Our target is the ImmA/IrrE family metallo-endopeptidase from Lactobacillaceae.

Here is its sequence: MHISKLNVGGVNYSITLEENLIDPSNKQHVWGYTDYAKGVIYIDKSLNEQHIMQTLVHELLHAMLWETGATESYNDENIVNPLGNMLYSVLHANDLNI

And here is the starting minibinder: SEEERKEKYYRLKSSMDNEDNLVAKLLYLMLAFVYAGGALHELAEYVQEKNPKLLKAFVMGAADFFDDPAFQNLFSDEQKKDLKEIIEKYQ

Folding the sequences together gives this model.
């Protein structure tokens, strides 16, 4: 993974890899989550590189929805999951990096 | 509401236009198609004019995922018809 910072709709987000990542909102082990107030995307450091990238794409979609005013649907996994999977497939098949 | 959808659509389209990173542009385009309502063909024509490489990347991904139920659930039956036509036209 080549990116540690992203600009999302004019807001700078940092990317942080953390072992045994726990989402503070539900206290569960997760692959990733986004803190919109701080502008931080957290990803579980223990994942393999492909799953780290897949998770990053997933969390970035959440941030993009949040920052463009989709505040009621930003956390809708029925939107984020299929689009994240599609984008990851396109990037992987074409050797593109975020 | 329809007004909220249109607002999100235009903000996503604007974010796509202002983004320099191709991958981020593609993410914004994917979201814009989800919020486009009846304007899928209009959006595709707009992107083809400004950034044909970007539209091509989208339609290749959409073609691969067209029959995926979770992807299908993002769109109404009328929108799926439009999307299939767009894939066939630009693939």
């Amino acid at each position: 993974m080549h990116i540690s910072k992203l600009n999302v709709g004019g807001v700078n987000y940092s990317i942080t890899l953390e072992e045994n990542l726990i989402d503070p909102s539900n206290k569960q082990h997760v692959w990733g989550y986004t803190d919109y107030a701080k502008g931080v995307i957290y990803i579980d450091k223990s994942l393999n590189e492909q799953h780290i990238m897949q998770t990053l794409v997933h969390e970035l979609l959440h941030a993009m929805l949040w920052e463009t005013g989709a505040t009621e649907s930003y956390n809708d996994e029925n939107i984020v999951n299929p689009l994240g999977n599609m984008l990851y497939s396109v990037l992987h098949a074409n050797d593109l990096n975020i | 509401s329809e007004e909220e959808r249109k607002e999100k659509y235009y903000r996503l389209k604007s974010s796509m236009d202002n983004e320099d990173n191709l991958v981020a542009k593609l993410l914004y385009l994917m979201l814009a198609f989800v919020y486009a309502g009846g304007a899928l063909h209009e959006l595709a024509e707009y992107v083809q004019e400004k950034n044909p490489k970007l539209l091509k990347a989208f339609v290749m991904g959409a073609a691969d995922f067209f029959d995926d139920p979770a992807f299908q659930n993002l769109f109404s039956d009328e929108q799926k018809k439009d999307l299939k036509e767009i894939i066939e036209k630009y693939q």

All the structures and binding outcomes that follow are computed predictions, and none is measured.

We begin with L31Y. Once this variant is adopted, the binder is predicted to bind far more loosely. Leu31, on the binder's second helix, nestles among target Leu61, Met64, Leu65 and Leu83. The tyrosine variant cannot be placed reliably, so we can only infer that its larger, polar-tipped ring fits this greasy patch poorly. We keep leucine.

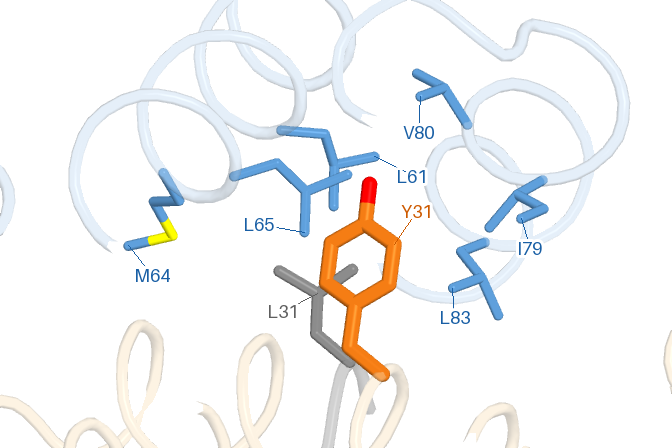
L31Y, with the old side chain in gray, the new in orange, and target residues including Leu61, Met64, Leu65 and Leu83 in blue. These views use one predicted model apiece and draw its polar contacts as dashes; the text follows the consensus of the predictions, so the two can differ.

Next comes K8T, in the first helix. As a result of this replacement, predicted affinity increases greatly. Both side chains touch target Ala70, but binder Glu4 now also meets that alanine and hydrogen-bonds to the backbone of target Thr71, while the backbone of binder Ser1 bonds to target Glu72. Perhaps the shorter threonine lets the helix settle closer. This becomes the parent sequence, on which we build.

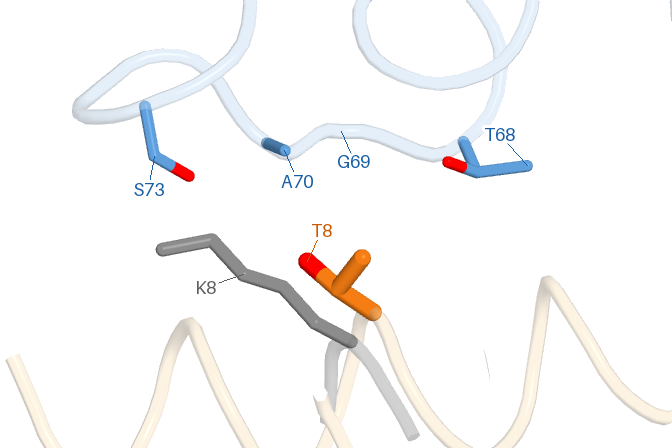
K8T beside target Thr68, Gly69, Ala70 and Ser73.

Binding under L12H with L27Y is predicted to be badly impaired. Binder His12 adds a hydrogen bond to target Thr68, and Tyr27 keeps leucine's five hydrophobic partners, but the new Ser1 and Glu4 contacts vanish. Either ring might shift the binder; we cannot say which, and we keep neither.

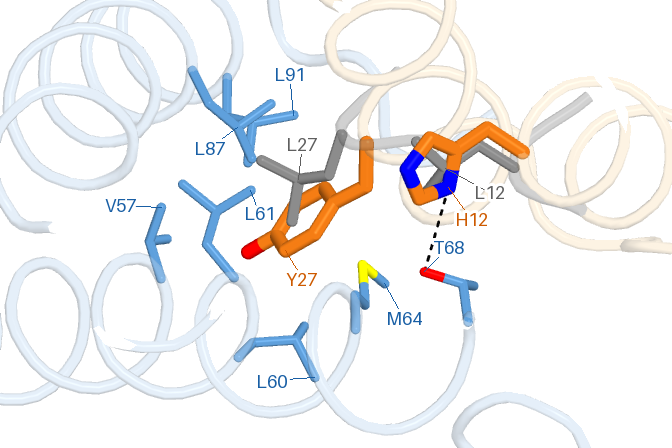
L27Y and L12H with target Val57, Leu60, Leu61, Met64, Thr68 and Leu87.

Once V34M and A57M are introduced, the design is expected to become a weaker binder. Binder Met34 reaches target Ile79 as well as Leu83, and Met57, in the fourth helix, lies against target Val90 and Leu96. The Ser1 and Glu4 contacts are lost again, which may offset the extra packing. The parent sequence stands.

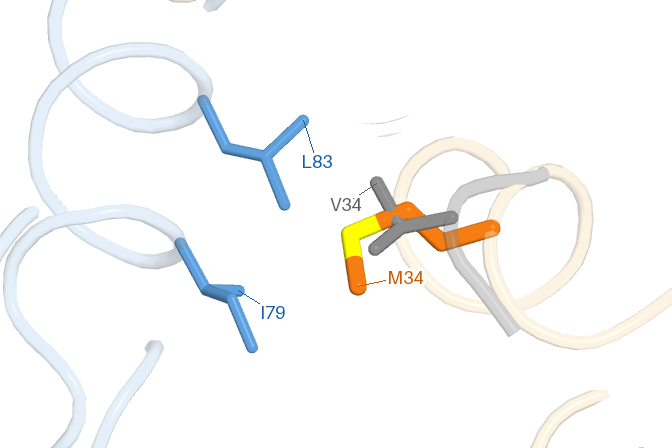
V34M next to target Ile79 and Leu83.

With V34I and Y35W in place, predicted binding falls. Binder Ile34 still meets target Leu83. Tryptophan spreads onto target Ile79 but gives up tyrosine's hydrogen bond to target Ser73, and the same Ser1 and Glu4 contacts go. Extra bulk may be unwelcome here, and both replacements are dropped.

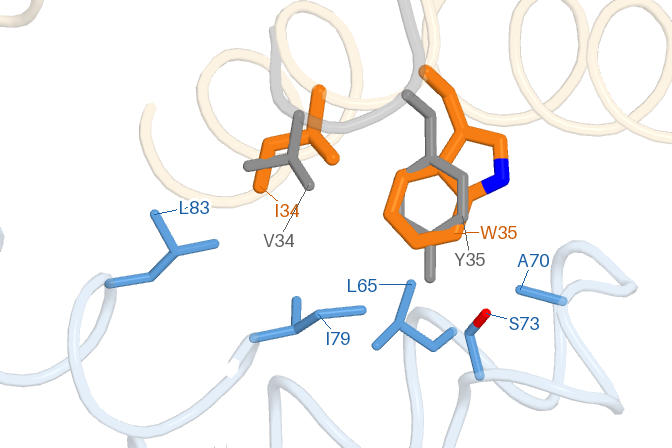
Y35W and V34I with target Leu65, Ala70, Ser73, Ile79 and Leu83.

The next step pairs R11V with L31I. Once this variant is adopted, the binder is modelled as binding much more loosely. Binder Val11 still touches target Thr68, but Ile31 holds only target Leu61 and Met64, losing Leu65 and Leu83. Branching nearer the backbone plausibly spoils the fit, though Val11 may contribute. We discard both.

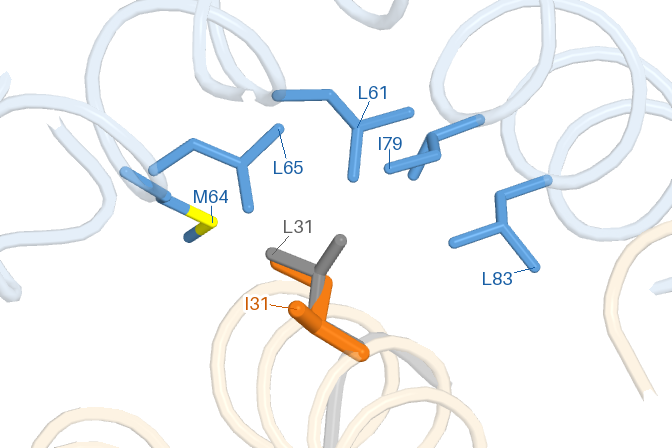
L31I facing target Leu61, Met64, Leu65 and Leu83.

After A24L, computed affinity holds about steady. Binder Ala24 only grazes target Met64; leucine rests against it, while binder Leu27 loses target Val57. That looks like an even trade, and alanine stays.

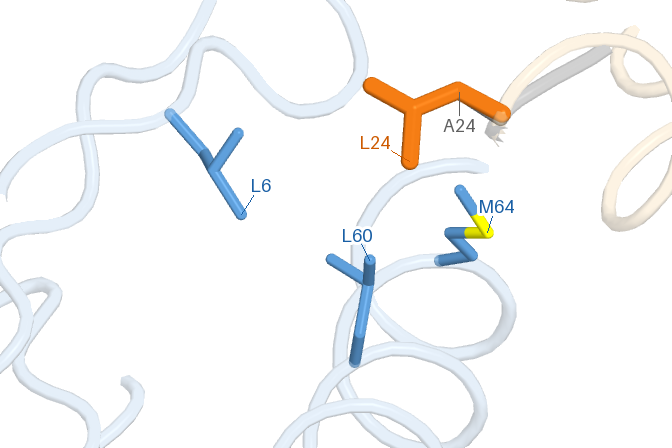
A24L near target Leu6, Leu60 and Met64.

Binding under L31M with A70L is predicted to be severely impaired. Binder Met31 loses target Leu83, while binder Leu70, in the fifth helix, touches target Pro82 just as alanine does. Flexible methionine may fill leucine's place less well, although the pair doesn't isolate that. Neither is kept.

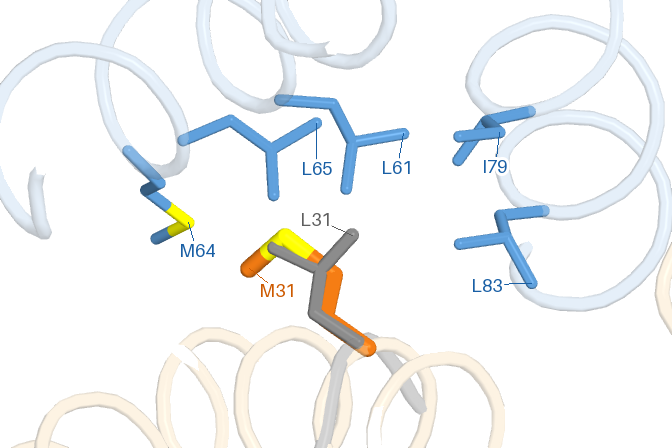
L31M among target Leu61, Met64, Leu65 and Leu83.

Once E4D and F71Y are introduced, the predicted binding is neither tighter nor weaker. The shorter Asp4 gives up glutamate's hydrogen bonds to target Thr71 and Glu72, while binder Tyr71 adds target Leu83 to its contact with Met86. Glu4 sits near the negative charge of target Glu72, so its bonds may come at a price. The parent sequence is unchanged.

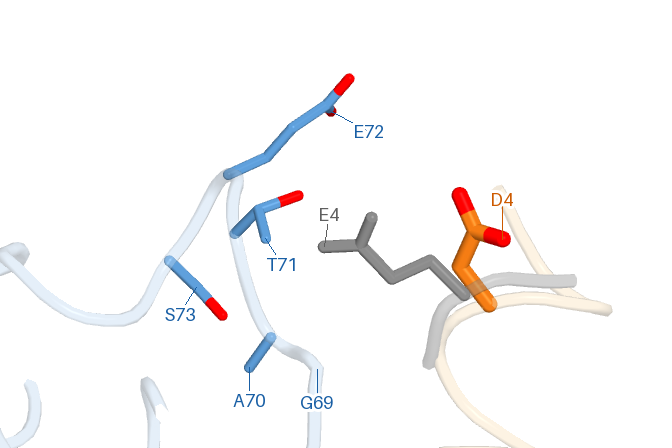
E4D beside target residues Gly69 through Ser73.

With T8K and Y35F in place, modelled binding falls steeply. Restoring lysine undoes the earlier favorable replacement, and the Ser1 and Glu4 contacts go too. Binder Phe35, lacking a hydroxyl, loses the bond to target Ser73, along with its contact with target Ala70. New hydrogen bonds from binder Arg11 and Tyr28 to the target backbone apparently cannot compensate. We keep Thr8 and Tyr35.

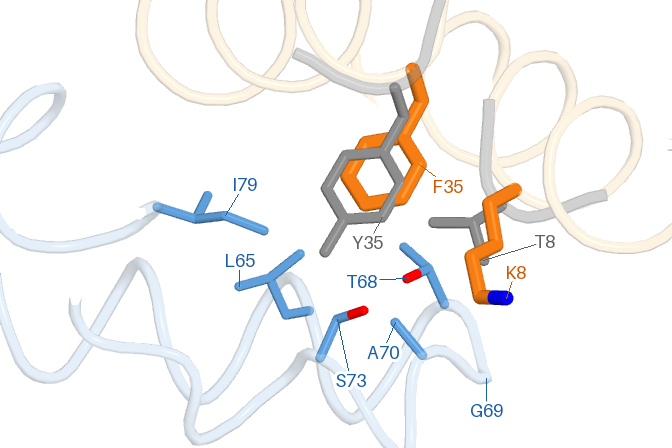
Y35F and T8K with target Leu65, Thr68, Ala70 and Ser73.

Now take L31V with A70V. Once this variant is adopted, the binder is expected to hold the target far more loosely. Binder Val70 retains target Pro82, but Val31 scarcely reaches leucine's four partners, and the Ser1 and Glu4 contacts disappear. Valine is probably too short at 31. We set the pair aside.

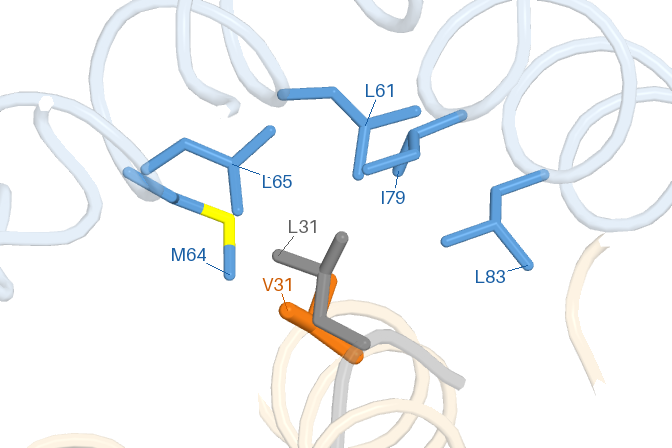
L31V opposite target Leu61, Met64, Leu65 and Leu83.

After L27M alone, predicted affinity holds. Methionine meets the same target residues as leucine: Val57, Leu60, Leu61, Met64 and Leu87. This patch seems to accept either nonaromatic hydrophobic chain, and the parent sequence stays as it is.

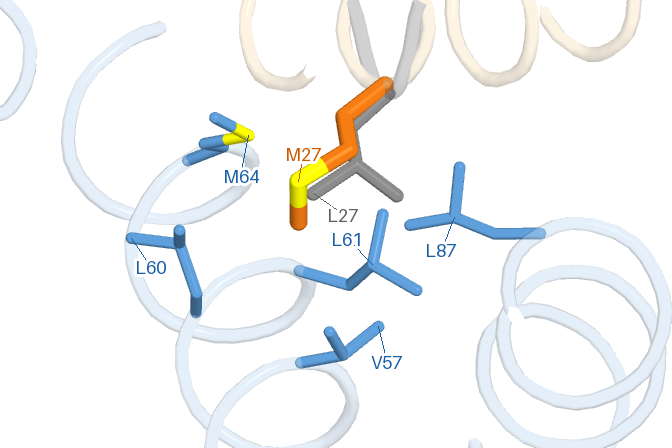
L27M among target Val57, Leu60, Leu61, Met64 and Leu87.

Binding under Y28E is computed to be greatly impaired. Binder Tyr28 lies against target Met64, and a charged carboxylate is presumably a poor cover for that nonpolar side chain. The variant's placement is too uncertain to show new contacts. Tyrosine stays.

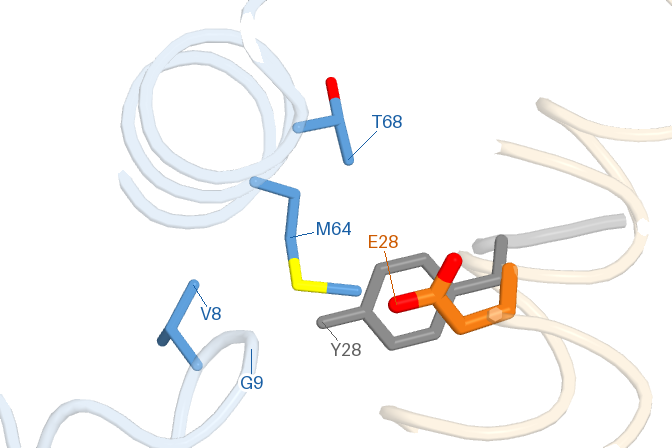
Y28E near target Val8, Gly9, Met64 and Thr68.

Once L27M and A57L are introduced together, the design becomes a tighter binder in the prediction. Met27 keeps the same partners. Where binder Ala57 only brushes target Val90, leucine engages Val90, Asn94 and Leu96, and binder Met60 also reaches Asn94. Since L27M alone changes little, Leu57 likely supplies the gain, perhaps helped by Met27. The earlier Met57 came paired with V34M, so it offers no clean comparison. This is our new parent sequence.

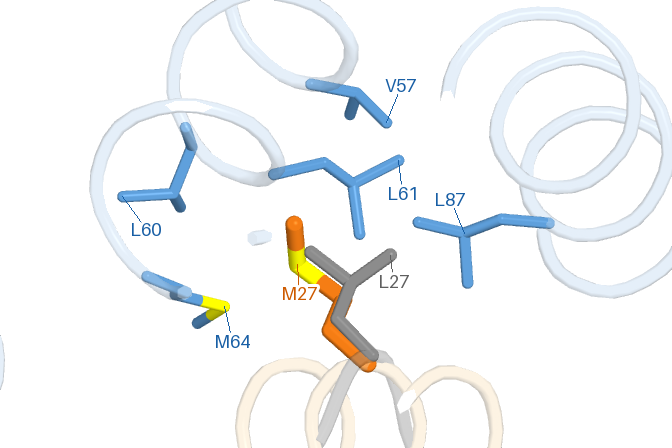
L27M with target Val57, Leu60, Leu61, Met64 and Leu87.

With E4N and R11T in place, predicted binding stays level. Binder Asn4 trades glutamate's network for a hydrogen bond to the backbone of target Gly69, and Thr11 still touches target Thr68. Relief of charge repulsion may balance the lost bonds. Neither is carried forward.

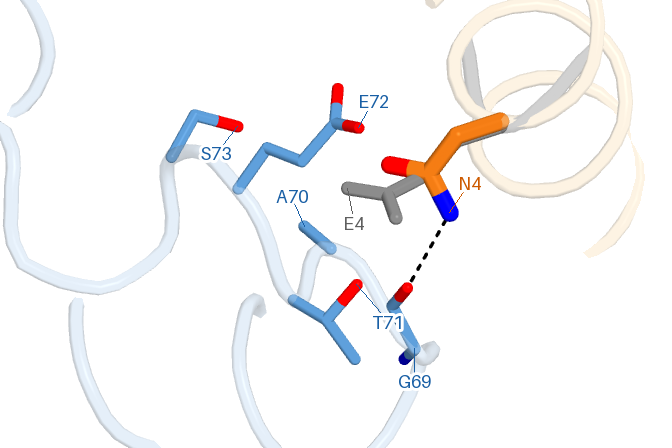
E4N alongside target residues Gly69 through Ser73.

The next step combines M30S and F65N. Once this variant is adopted, the binder is predicted to bind more tightly. Binder Ser30 keeps target Leu87 but loses Leu83 and Met86; binder Asn65 keeps target Met86 but loses Asn85 and Ser89. Binder Arg11 regains a bond to the backbone of target Thr68, yet the contacts don't really explain the gain. Both replacements enter the parent sequence, with neither credited alone.

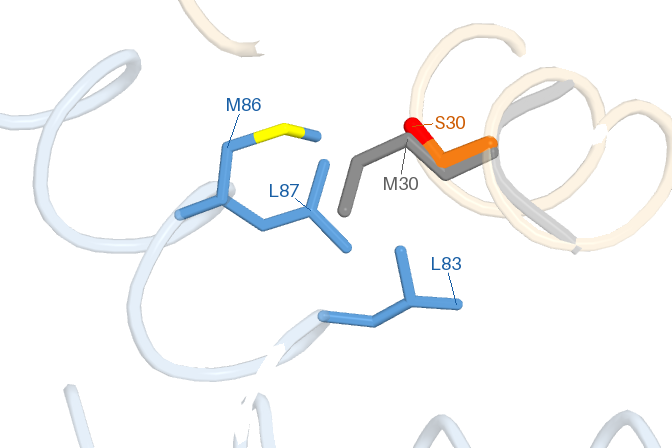
M30S facing target Leu83, Met86 and Leu87.

As a result of E4N with L12Q, expected affinity decreases sharply, and no dependable arrangement of the complex emerges. In the parent sequence, Glu4 bonds to target Thr71 and Glu72, and Leu12 leans on target Thr68. Asn4 is tolerated in an earlier pairing, so suspicion falls on the polar Gln12, without proof. We drop both.

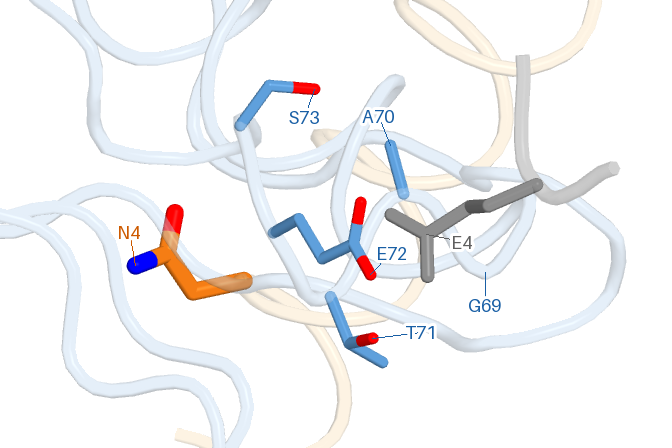
E4N, laid onto the earlier design's pose, beside target residues Gly69 through Ser73.

Binding under E4K with G61A is predicted to be preserved. Binder Lys4 loses glutamate's bonds and only skims the target loop. Binder Ala61 adds a methyl against target Met86 and Val90, but binder Leu57 loses target Val90 and Asn94, and binder Leu22 loses target Leu96. Gains and losses may cancel, and the parent sequence stands.

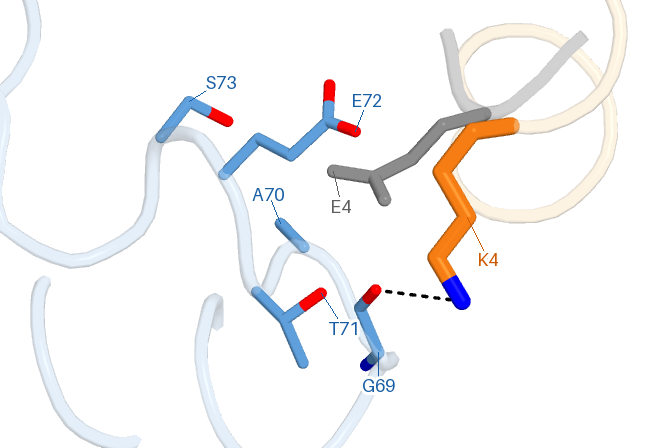
E4K near target residues Gly69 through Ser73.

Once R11K is introduced, the design is modelled as neither a tighter nor a weaker binder. Lysine still rests on target Thr68 but lacks arginine's hydrogen bond to its backbone, suggesting that bond matters little. We retain arginine.

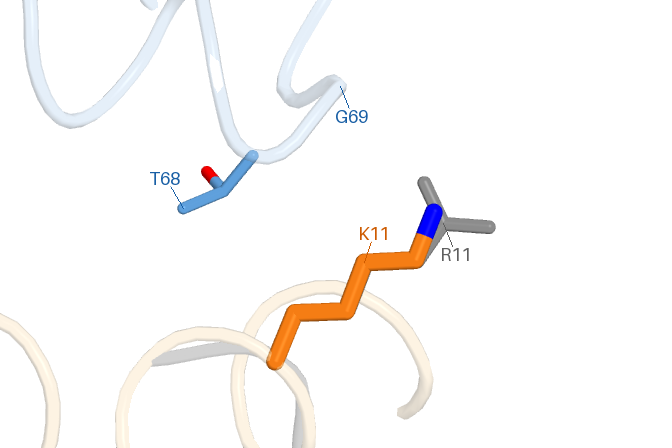
R11K beside target Thr68 and Gly69.

The best design in this series therefore carries K8T, L27M, M30S, A57L and F65N. Its interface is modelled with confidence, and its predicted binding is far better than that of the starting design.

Here is its sequence: SEEERKETYYRLKSSMDNEDNLVAKLMYLSLAFVYAGGALHELAEYVQEKNPKLLKLFVMGAADNFDDPAFQNLFSDEQKKDLKEIIEKYQ

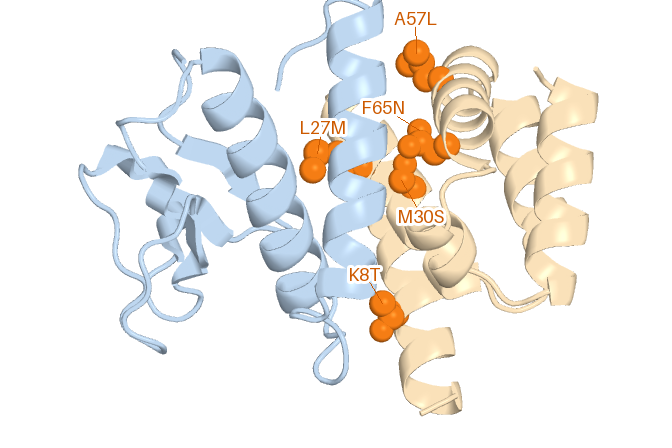
The whole final complex, with the target pale blue, the binder pale orange, and side chains that differ from the start as orange spheres.

So what does this target want? The predictions favor a largely hydrophobic second helix laid against the target's helices. On the binder, that means leucine at 31, leucine or methionine at 27, Tyr28 over target Met64, a compact Val34, and Tyr35 bonding to target Ser73. Around that core, they favor threonine over lysine at 8, leucine at 12, and Leu57 reaching target Val90, Asn94 and Leu96. They also favor the smaller, polar Ser30 and Asn65, tested only together.

Binder positions 4 and 11 appear more forgiving. The predictions argue against glutamate at 28 and against disturbing Leu31, since every variant that replaces it fares far worse. Polar residues at 12 and a ring at 27 are suspect, though seen only in pairs. And added bulk deserves caution, because touching more of this target does not reliably improve predicted binding.